User: A tryptophan sits amid the helices and loops of this site, on a putative toxin-antitoxin system antitoxin component (TIGR02293 family) from Chromobacteriaceae. The binder is a 63-residue minibinder.

Target: MEASRFTPRSKTTPPPPRRKGGLQLDGLAKLLGQPLHSELELANSVADGLSTSLITNLGKAGLSRSELSFVIPERTLSHRIRKGEQLSRDESERGVRLANLLLLAEQVLGEQEIATAWLRQPLQRFAGASPLDTARTEQGARLVEALLLQIDEGYVA

Starting binder: SEARLLRRALAAIRESNGPAIAEFRRREGSDDIEELLEFLGRRFPSLARVFARVAELYRRVRR

This is the structural model for those sequences.
């Protein structure tokens, strides 16, 4: 099919099948509390600031208060809720980072409780840091994602 | 499939629990997956339910 001749991302062209380890827009949409139709739409929503409901939904998905405080301190969250404000761009980026890792870990390991347990356990490959601690930086999050994809594909010895 | 999920869960457990698995092998002289998961549940009580769920998956796949 030659759909790329006009607009590379035609809305009527079926998207390619998603790899299991790829970005999960449907899962993100549920955590964000808003529909998402593309990665570009996600990027724009993050740049504009996401709803504070992302924090509540991450908590329901199994993240602890300490882990949520990495995204946004509790006092700051309370202030934003009282004033009807959104998360900042940086808070939204950190929230989506954890949401992506949680969704990928759950997809790879099959259950939320197993996924969150793994994300909290120290790993020798991360110098004794847990995957969640390693993901406090974007570079670390990429390492965690790569490891989950390796587990998914069966390359981890 | 459940076999793939089991493989992934066991890989994640090995990645996270290398020293405890080595301890199990030294003390028990066993490679039994269910015995390992039971040992890990006693060693890390806060994760006992997680290891029990993996054991249930193992029994389903093994059958």
């Amino acid at each position: 099919m030659e759909a790329s001749r006009f607009t590379p991302r035609s809305k009527t062209t079926p998207p390619p099948p998603r790899r299991k380890g790829g970005l999960q827009l449907d899962g993100l949409a549920k955590l964000l509390g808003q529909p998402l139709h593309s990665e570009l739409e996600l990027a724009n929503s993050v740049a504009d600031g996401l709803s504070t409901s992302l924090i509540t939904n991450l908590g329901k998905a199994g993240l602890s208060r300490s882990e949520l405080s990495f995204v946004i301190p509790e006092r700051t969250l309370s202030h934003r809720i009282r004033k009807g404000e959104q998360l900042s761009r940086d808070e939204s980026e950190r929230g989506v980072r954890l949401a992506n890792l949680l969704l990928l870990a759950e997809q790879v390991l099959g259950e939320q409780e197993i996924a969150t347990a793994w994300l909290r356990q120290p790993l020798q490959r991360f110098a004794g840091a847990s995957p969640l601690d390693t993901a406090r930086t974007e570079q670390g999050a990429r390492l965690v994602e790569a490891l989950l994809l390796q587990i998914d594909e069966g390359y981890v010895a | 499939s459940e076999a793939r999920l089991l493989r992934r869960a066991l890989a994640a457990i090995r990645e996270s629990n290398g020293p405890a698995i080595a301890e199990f092998r030294r003390r028990e002289g066993s490679d039994d997956i269910e015995e390992l998961l039971e040992f890990l549940g006693r060693r890390f009580p806060s994760l006992a339910r997680v290891f029990a769920r993996v054991a249930e998956l193992y029994r389903r796949v093994r059958r």

How do they meet?

Advisor: All structures and binding effects here are computed from modelled interfaces, not measured. The binder's first helix lies against that tryptophan, Trp118, and nearby Leu109 and Ile151, while its fourth faces Glu111, Glu113 and Ile114. Residues numbered above 100 are the target's, and the rest mentioned here are the binder's. Each variant is compared with the baseline, the best design so far.

User: Ala9 grazes Leu109, and Gly18, in the second helix, has no steady contact. Would A9Q+G18P strengthen the binder's grip?

Advisor: Yes, predicted binding strengthens greatly, and this becomes the baseline. Gln9 hydrogen-bonds to the Leu109 backbone, Pro18 rests on Gln124, and Leu5 settles against Leu109. These gains seem to outweigh the hydrogen bonds lost by Ser16 and Asn17, though neither replacement can take sole credit.

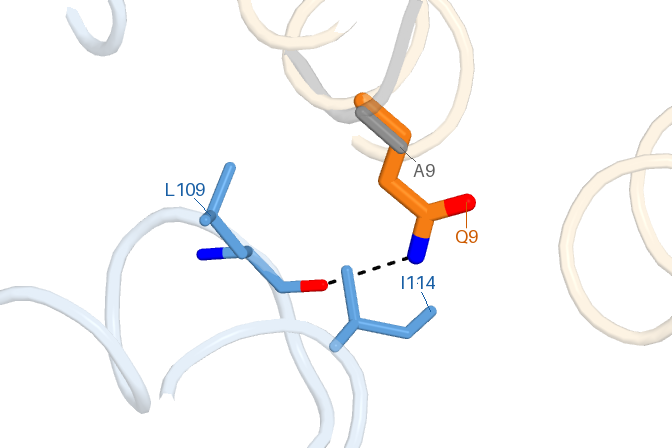
A9Q near the target's Leu109 and Ile114, with the old side chain gray, the new one orange and target residues blue. In every panel, a dashed line is a polar contact in that particular model; only those that persist from model to model count as bonds in the text.

User: In the first helix, Ala11 brushes Ile151 and Ala157, while Ala12 sits against Leu109 and Trp118. How is binding affected by A11I+A12L?

Advisor: Very negatively, in the prediction. Ile11 reaches Val156 and Leu12 keeps alanine's partners, so the contacts don't explain the drop. Extra bulk at 12 may keep the helix from seating closely.

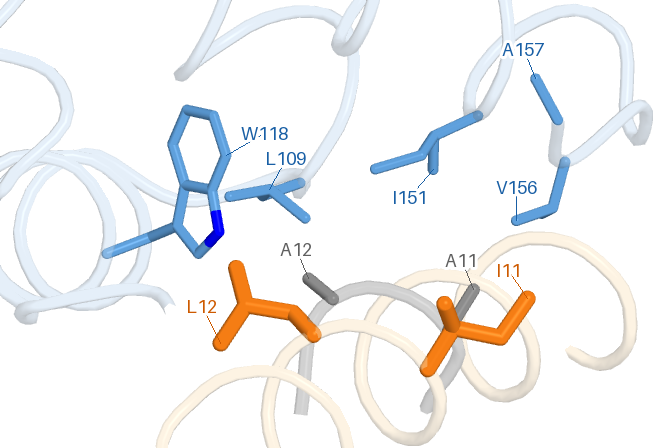
A11I+A12L beside Leu109, Trp118, Ile151 and Val156.

User: Arg8 lies along Val108 and Ile151, bonds to the Val108 backbone and forms a salt bridge with Asp152. Is it correct that R8M+A12N, which also replaces the alanine against Trp118, outperforms the baseline?

Advisor: Incorrect; it is predicted to do far worse, and no reliable binding arrangement emerges. Methionine cannot reproduce arginine's polar bonds, and asparagine may be ill suited to a greasy patch.

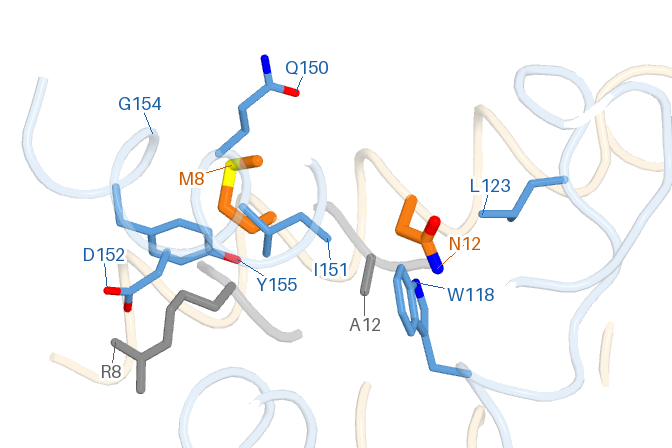
R8M+A12N with Trp118, Ile151 and Asp152.

User: Glu15, in the first helix, forms a salt bridge with Arg125, and Leu47, in a loop, skims Ala117 and Gln121. Would E15R+L47I tighten the grip?

Advisor: No, the modelled grip is much weaker. Arg15 touches Leu147, Ile151 and Val156 but puts a positive charge near Arg125, probably turning attraction into repulsion. Ile47 stays marginal.

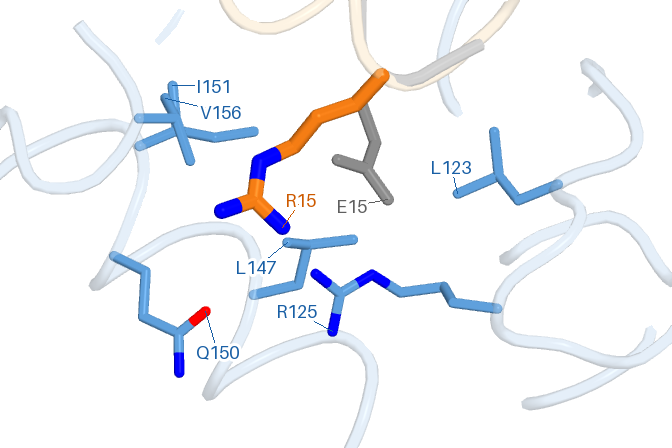
E15R near Arg125, Leu147, Ile151 and Val156.

User: Gln9 bonds to the Leu109 backbone, and Ala11 lightly touches Ile151. What does Q9R+A11G do to binding?

Advisor: It lowers predicted binding sharply. Arg9 keeps the backbone bond and adds a salt bridge to Glu111 and contact with Ile114, but Gly11 has no steady partner and Ala12 loses Leu109. Glycine may loosen the helix enough to outweigh those gains.

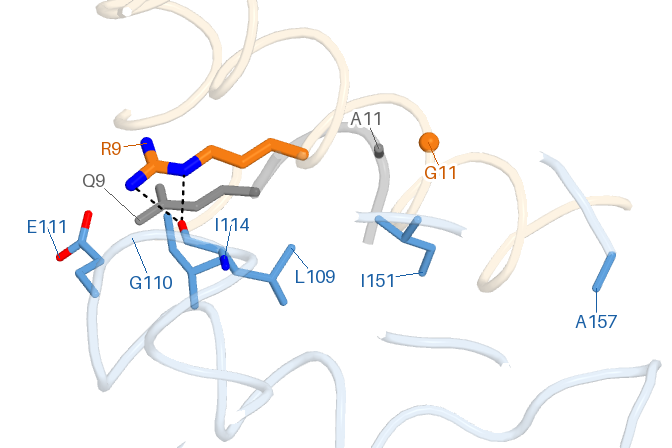
Q9R+A11G with Leu109, Glu111, Ile114 and Ile151.

User: Glu15 pairs with Arg125, while Asn17, in a loop, makes no lasting contact. Does E15G+N17D outperform the baseline?

Advisor: No, it underperforms badly in the prediction, with no dependable placement on the target. Glycine removes the charge facing Arg125 and tends to destabilize helices, and either effect could contribute.

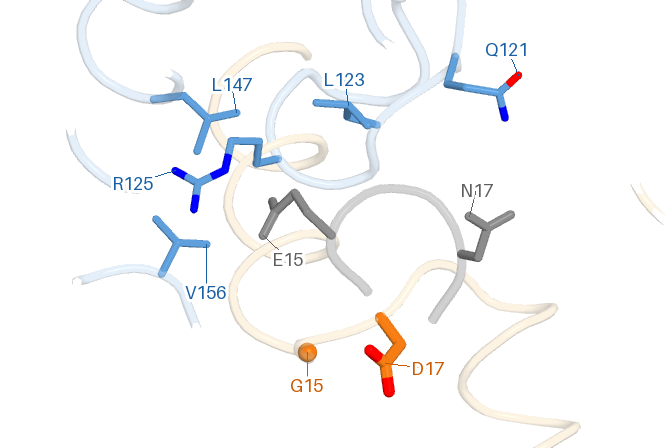
E15G+N17D laid onto the earlier design's pose, near Gln121 and Arg125.

User: In the first helix, Leu5 covers Leu109 and Gly110, and Arg14 only grazes Ala157. Would L5Q+R14V strengthen the hold?

Advisor: No, the expected hold is far weaker. Gln5 bonds to the backbone of Val108 and Leu109, but Arg8 loses its own bond to Val108, and Val14 has no steady contact. Glutamine may compete with Arg8, and valine is a poor helix former.

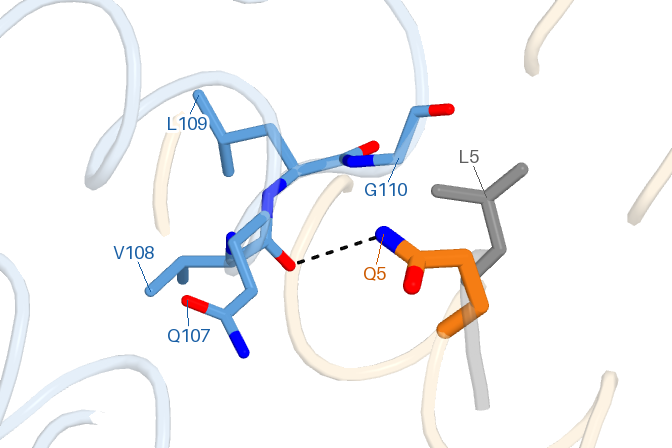
L5Q beside Val108, Leu109 and Gly110.

User: In the fourth helix, Val50 rests on Glu113 and Ile114, and Arg53 forms a salt bridge with Glu111. How does binding respond to V50P+R53M?

Advisor: Hardly at all, by prediction, so the baseline stays. Pro50 touches Ile114 and Ala117, while Met53 spreads over Glu111, Glu113 and Ile114. Nonpolar contact may compensate for the lost salt bridge.

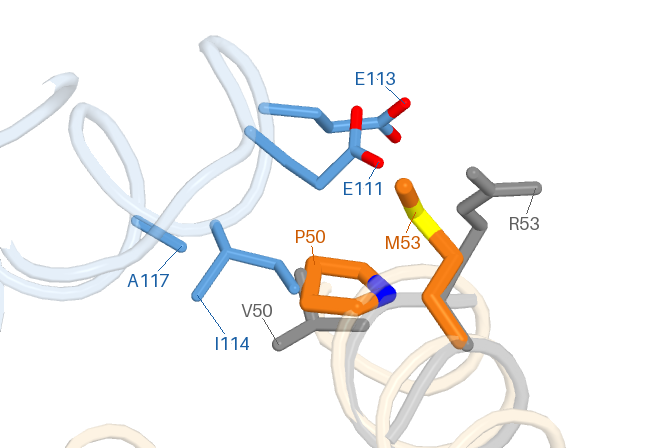
V50P+R53M against Glu111, Glu113, Ile114 and Ala117.

User: Ala12 sits on Leu109 and Trp118, and Glu15 pairs with Arg125. Is it correct that A12Y+E15M beats the baseline?

Advisor: Incorrect; its predicted binding is worse. Tyr12 keeps Trp118 but trades Leu109 for Ile114, and Met15 nestles among Trp118, Leu123, Leu147 and Ile151. That nonpolar packing apparently doesn't repay losing the salt bridge and the small residue at 12.

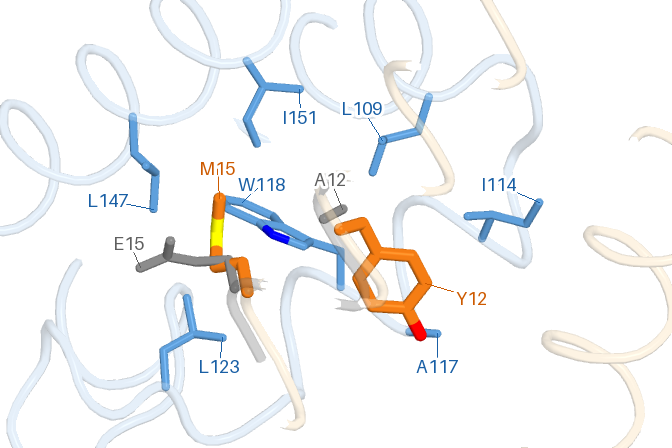
A12Y+E15M with the old binder laid onto the new pose, near Leu109, Ile114, Trp118 and Leu147.

User: Ala11 just reaches Ile151, and Arg53 pairs with Glu111. Would A11R+R53K improve the grip?

Advisor: No, predicted binding stays roughly where it was, and the baseline is unchanged. Arg11 bonds to the Ile151 backbone and touches Gly154, and Lys53 pairs with Glu111 and Glu113. Ala12 loses Leu109, which may offset these additions.

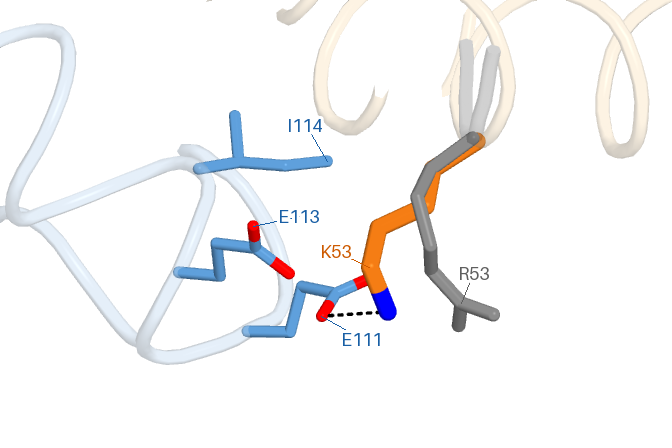
R53K near Glu111, Glu113 and Ile114.

User: Leu5 lies over Leu109 and Gly110, with Arg53 again facing Glu111. How is binding affected by L5Y+R53L?

Advisor: Very negatively, according to the model, which finds no convincing docked position. Methionine at 53 gives up the same salt bridge without such a collapse, so the bulky ring at 5 is a suspect, though branched leucine could also fit poorly.

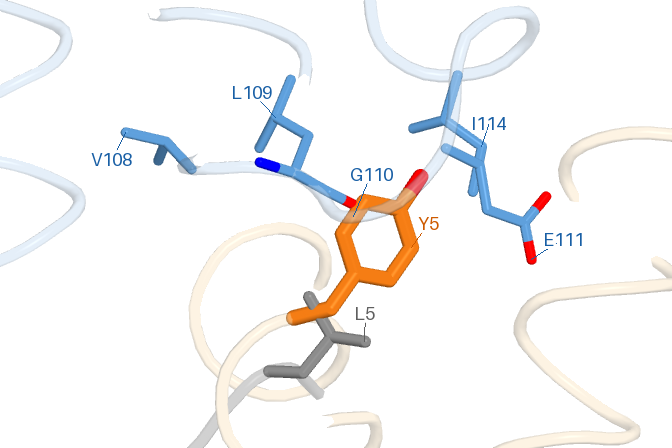
L5Y laid onto the earlier design's pose, beside Val108, Leu109 and Gly110.

User: Arg8 bridges Val108 and Asp152, and Val50 touches Glu113 and Ile114. Does R8Y+V50I outperform the baseline?

Advisor: No, it falls far short in the prediction, and its position on the target is uncertain. A rigid, uncharged ring probably cannot copy arginine's bonds, although the larger Ile50 may share the blame.

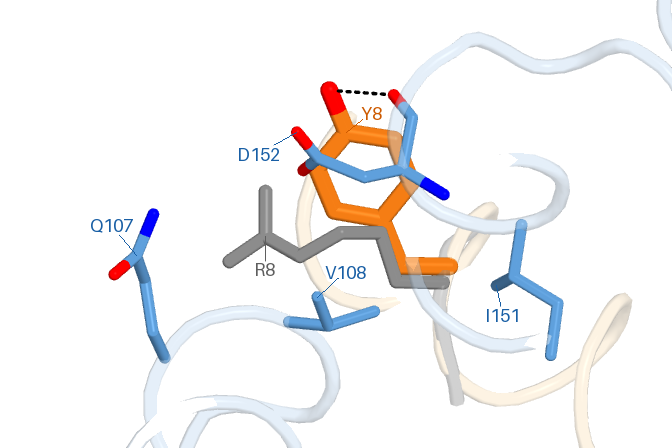
R8Y with Val108, Ile151 and Asp152.

User: Gln9 holds the Leu109 backbone, and Leu47 brushes Ala117 and Gln121. Would Q9M+L47K strengthen binding?

Advisor: No, computed binding is much weaker. Met9 touches Ile114 but cannot make glutamine's hydrogen bond, and Lys47 merely grazes Gln121. Arg8 loses its backbone bond, Ala12 loses Leu109 and Val50 loses Glu113, suggesting that Gln9 helps position the binder.

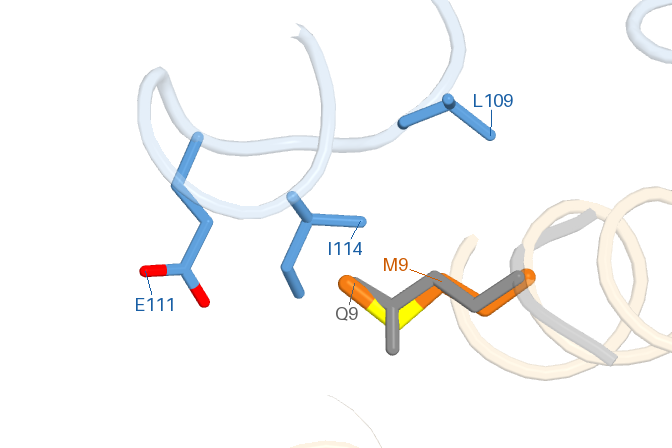
Q9M near Leu109, Glu111 and Ile114.

User: Pro19, in the second helix, skims Gln124, and Arg53 pairs with Glu111. What is the effect of P19G+R53M on binding?

Advisor: The predicted effect is positive, and this becomes the baseline. Met53 lies against Glu111 and Ile114, while Gly19 has no steady contact. Methionine plausibly suits Ile114, but it brings no net gain alongside V50P, so relaxing the backbone at 19 may matter too.

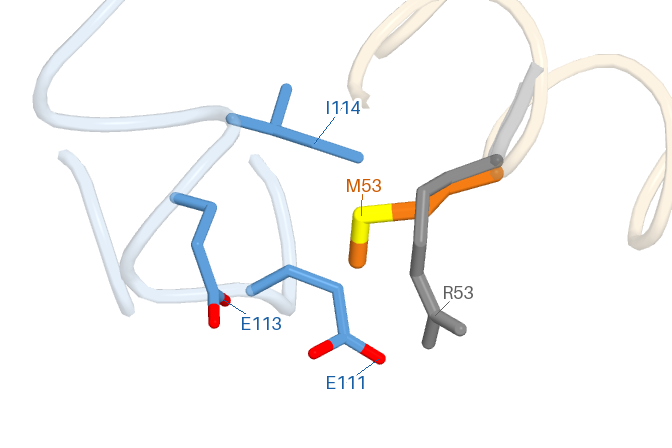
R53M against Glu111, Glu113 and Ile114.

User: Asn17 now grazes Gln121, and Glu28, in the second helix, has no regular target contact. Is it correct that N17Q+E28Y outperforms this baseline?

Advisor: Correct; it is predicted to bind better and becomes the baseline. Gln17 still only grazes Gln121 and Tyr28 gains no partner, so their contacts don't explain it. The effect may be indirect, as Ala12 gains a backbone hydrogen bond to Trp118 and Glu15 shifts from Leu123 to Val156.

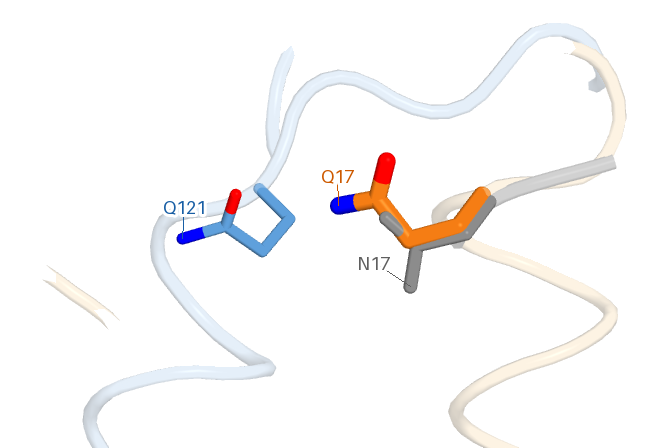
N17Q beside Gln121.

User: Leu5 covers Leu109 and Gly110, and Arg8 bonds to Val108 and Asp152. Would L5M+R8N strengthen the grip?

Advisor: No, modelled binding is about level, so the baseline stays. Met5 keeps leucine's contacts and adds Val108. Asn8 hydrogen-bonds to the Val108 backbone and Asp152, while Arg4 takes over the salt bridge, which likely preserves the polar network. Pro18 loses Gln124.

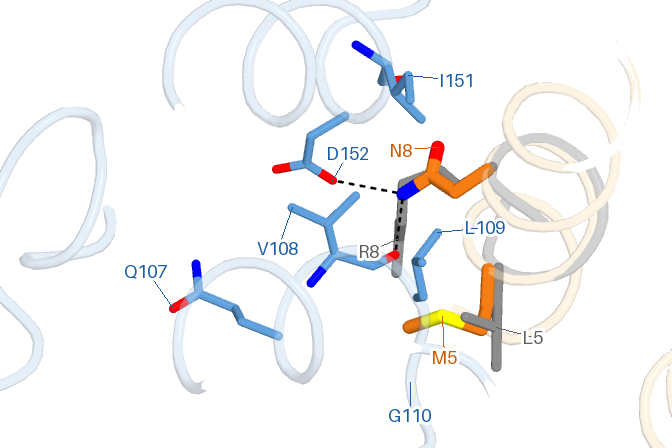
L5M+R8N with Val108, Leu109, Ile151 and Asp152.

User: Arg8 has those same bonds, and Arg14 now lacks a steady partner. How is binding affected by R8L+R14F?

Advisor: Negatively, in the prediction. Leu8 touches Val108, Ile151 and Asp152 without hydrogen bonds, and Phe14 finds no partner. Arg4 again pairs with Asp152, but Ala12 loses its bond to Trp118 and Pro18 loses Gln124. The contrast with asparagine suggests that hydrogen bonding at 8 matters more than charge.

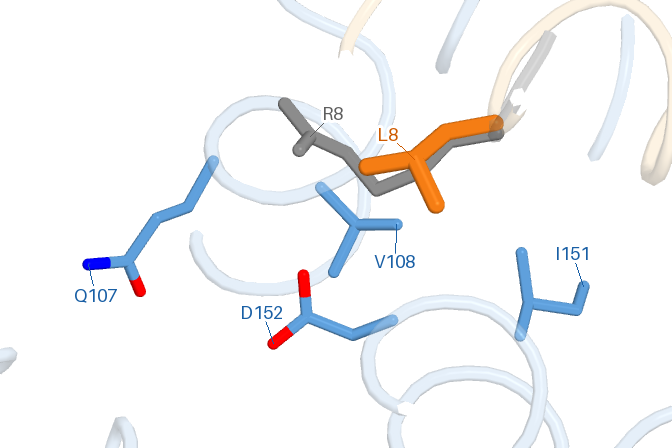
R8L near Val108, Ile151 and Asp152.

User: Which design is best overall?

Advisor: The one carrying A9Q+N17Q+G18P+P19G+E28Y+R53M. It is predicted to bind far better than the start, with a confidently modelled interface.

Final binder: SEARLLRRQLAAIRESQPGAIAEFRRRYGSDDIEELLEFLGRRFPSLARVFAMVAELYRRVRR

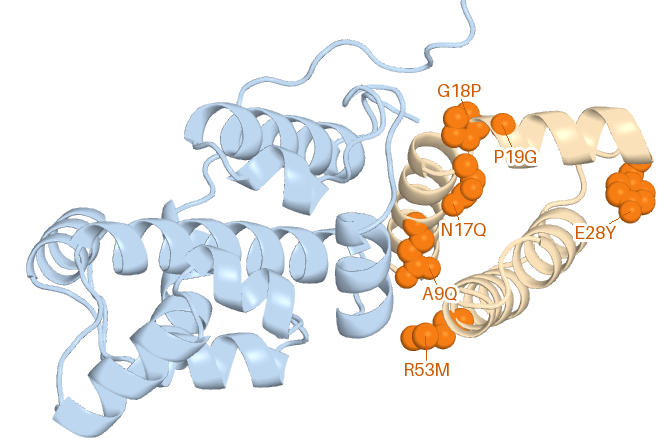
The final complex, with the target pale blue, the binder pale orange and side chains that differ from the start as orange spheres.

User: What does this target want from a binder?

Advisor: Every variant pairs two replacements, so single-position lessons are inferences. The predictions favor a first helix that carries most of the interface. It has leucine or methionine at 5 over Leu109 and Gly110, arginine or asparagine at 8 bonding to Val108 and Asp152, and glutamine at 9 for the Leu109 backbone. Small Ala12 fits against Trp118, and acidic Glu15 meets Arg125.

Further along, the favored design has Pro18 on Gln124, Arg49 paired with Glu113, and Val50 and Met53 against Ile114, although 53 also accepts arginine or lysine. The predictions argue against enlarging 12, removing the acid at 15, putting glycine in the first helix, using aromatic rings at 5 or 8, and trading the hydrogen bonds at 8 and 9 for nonpolar contact.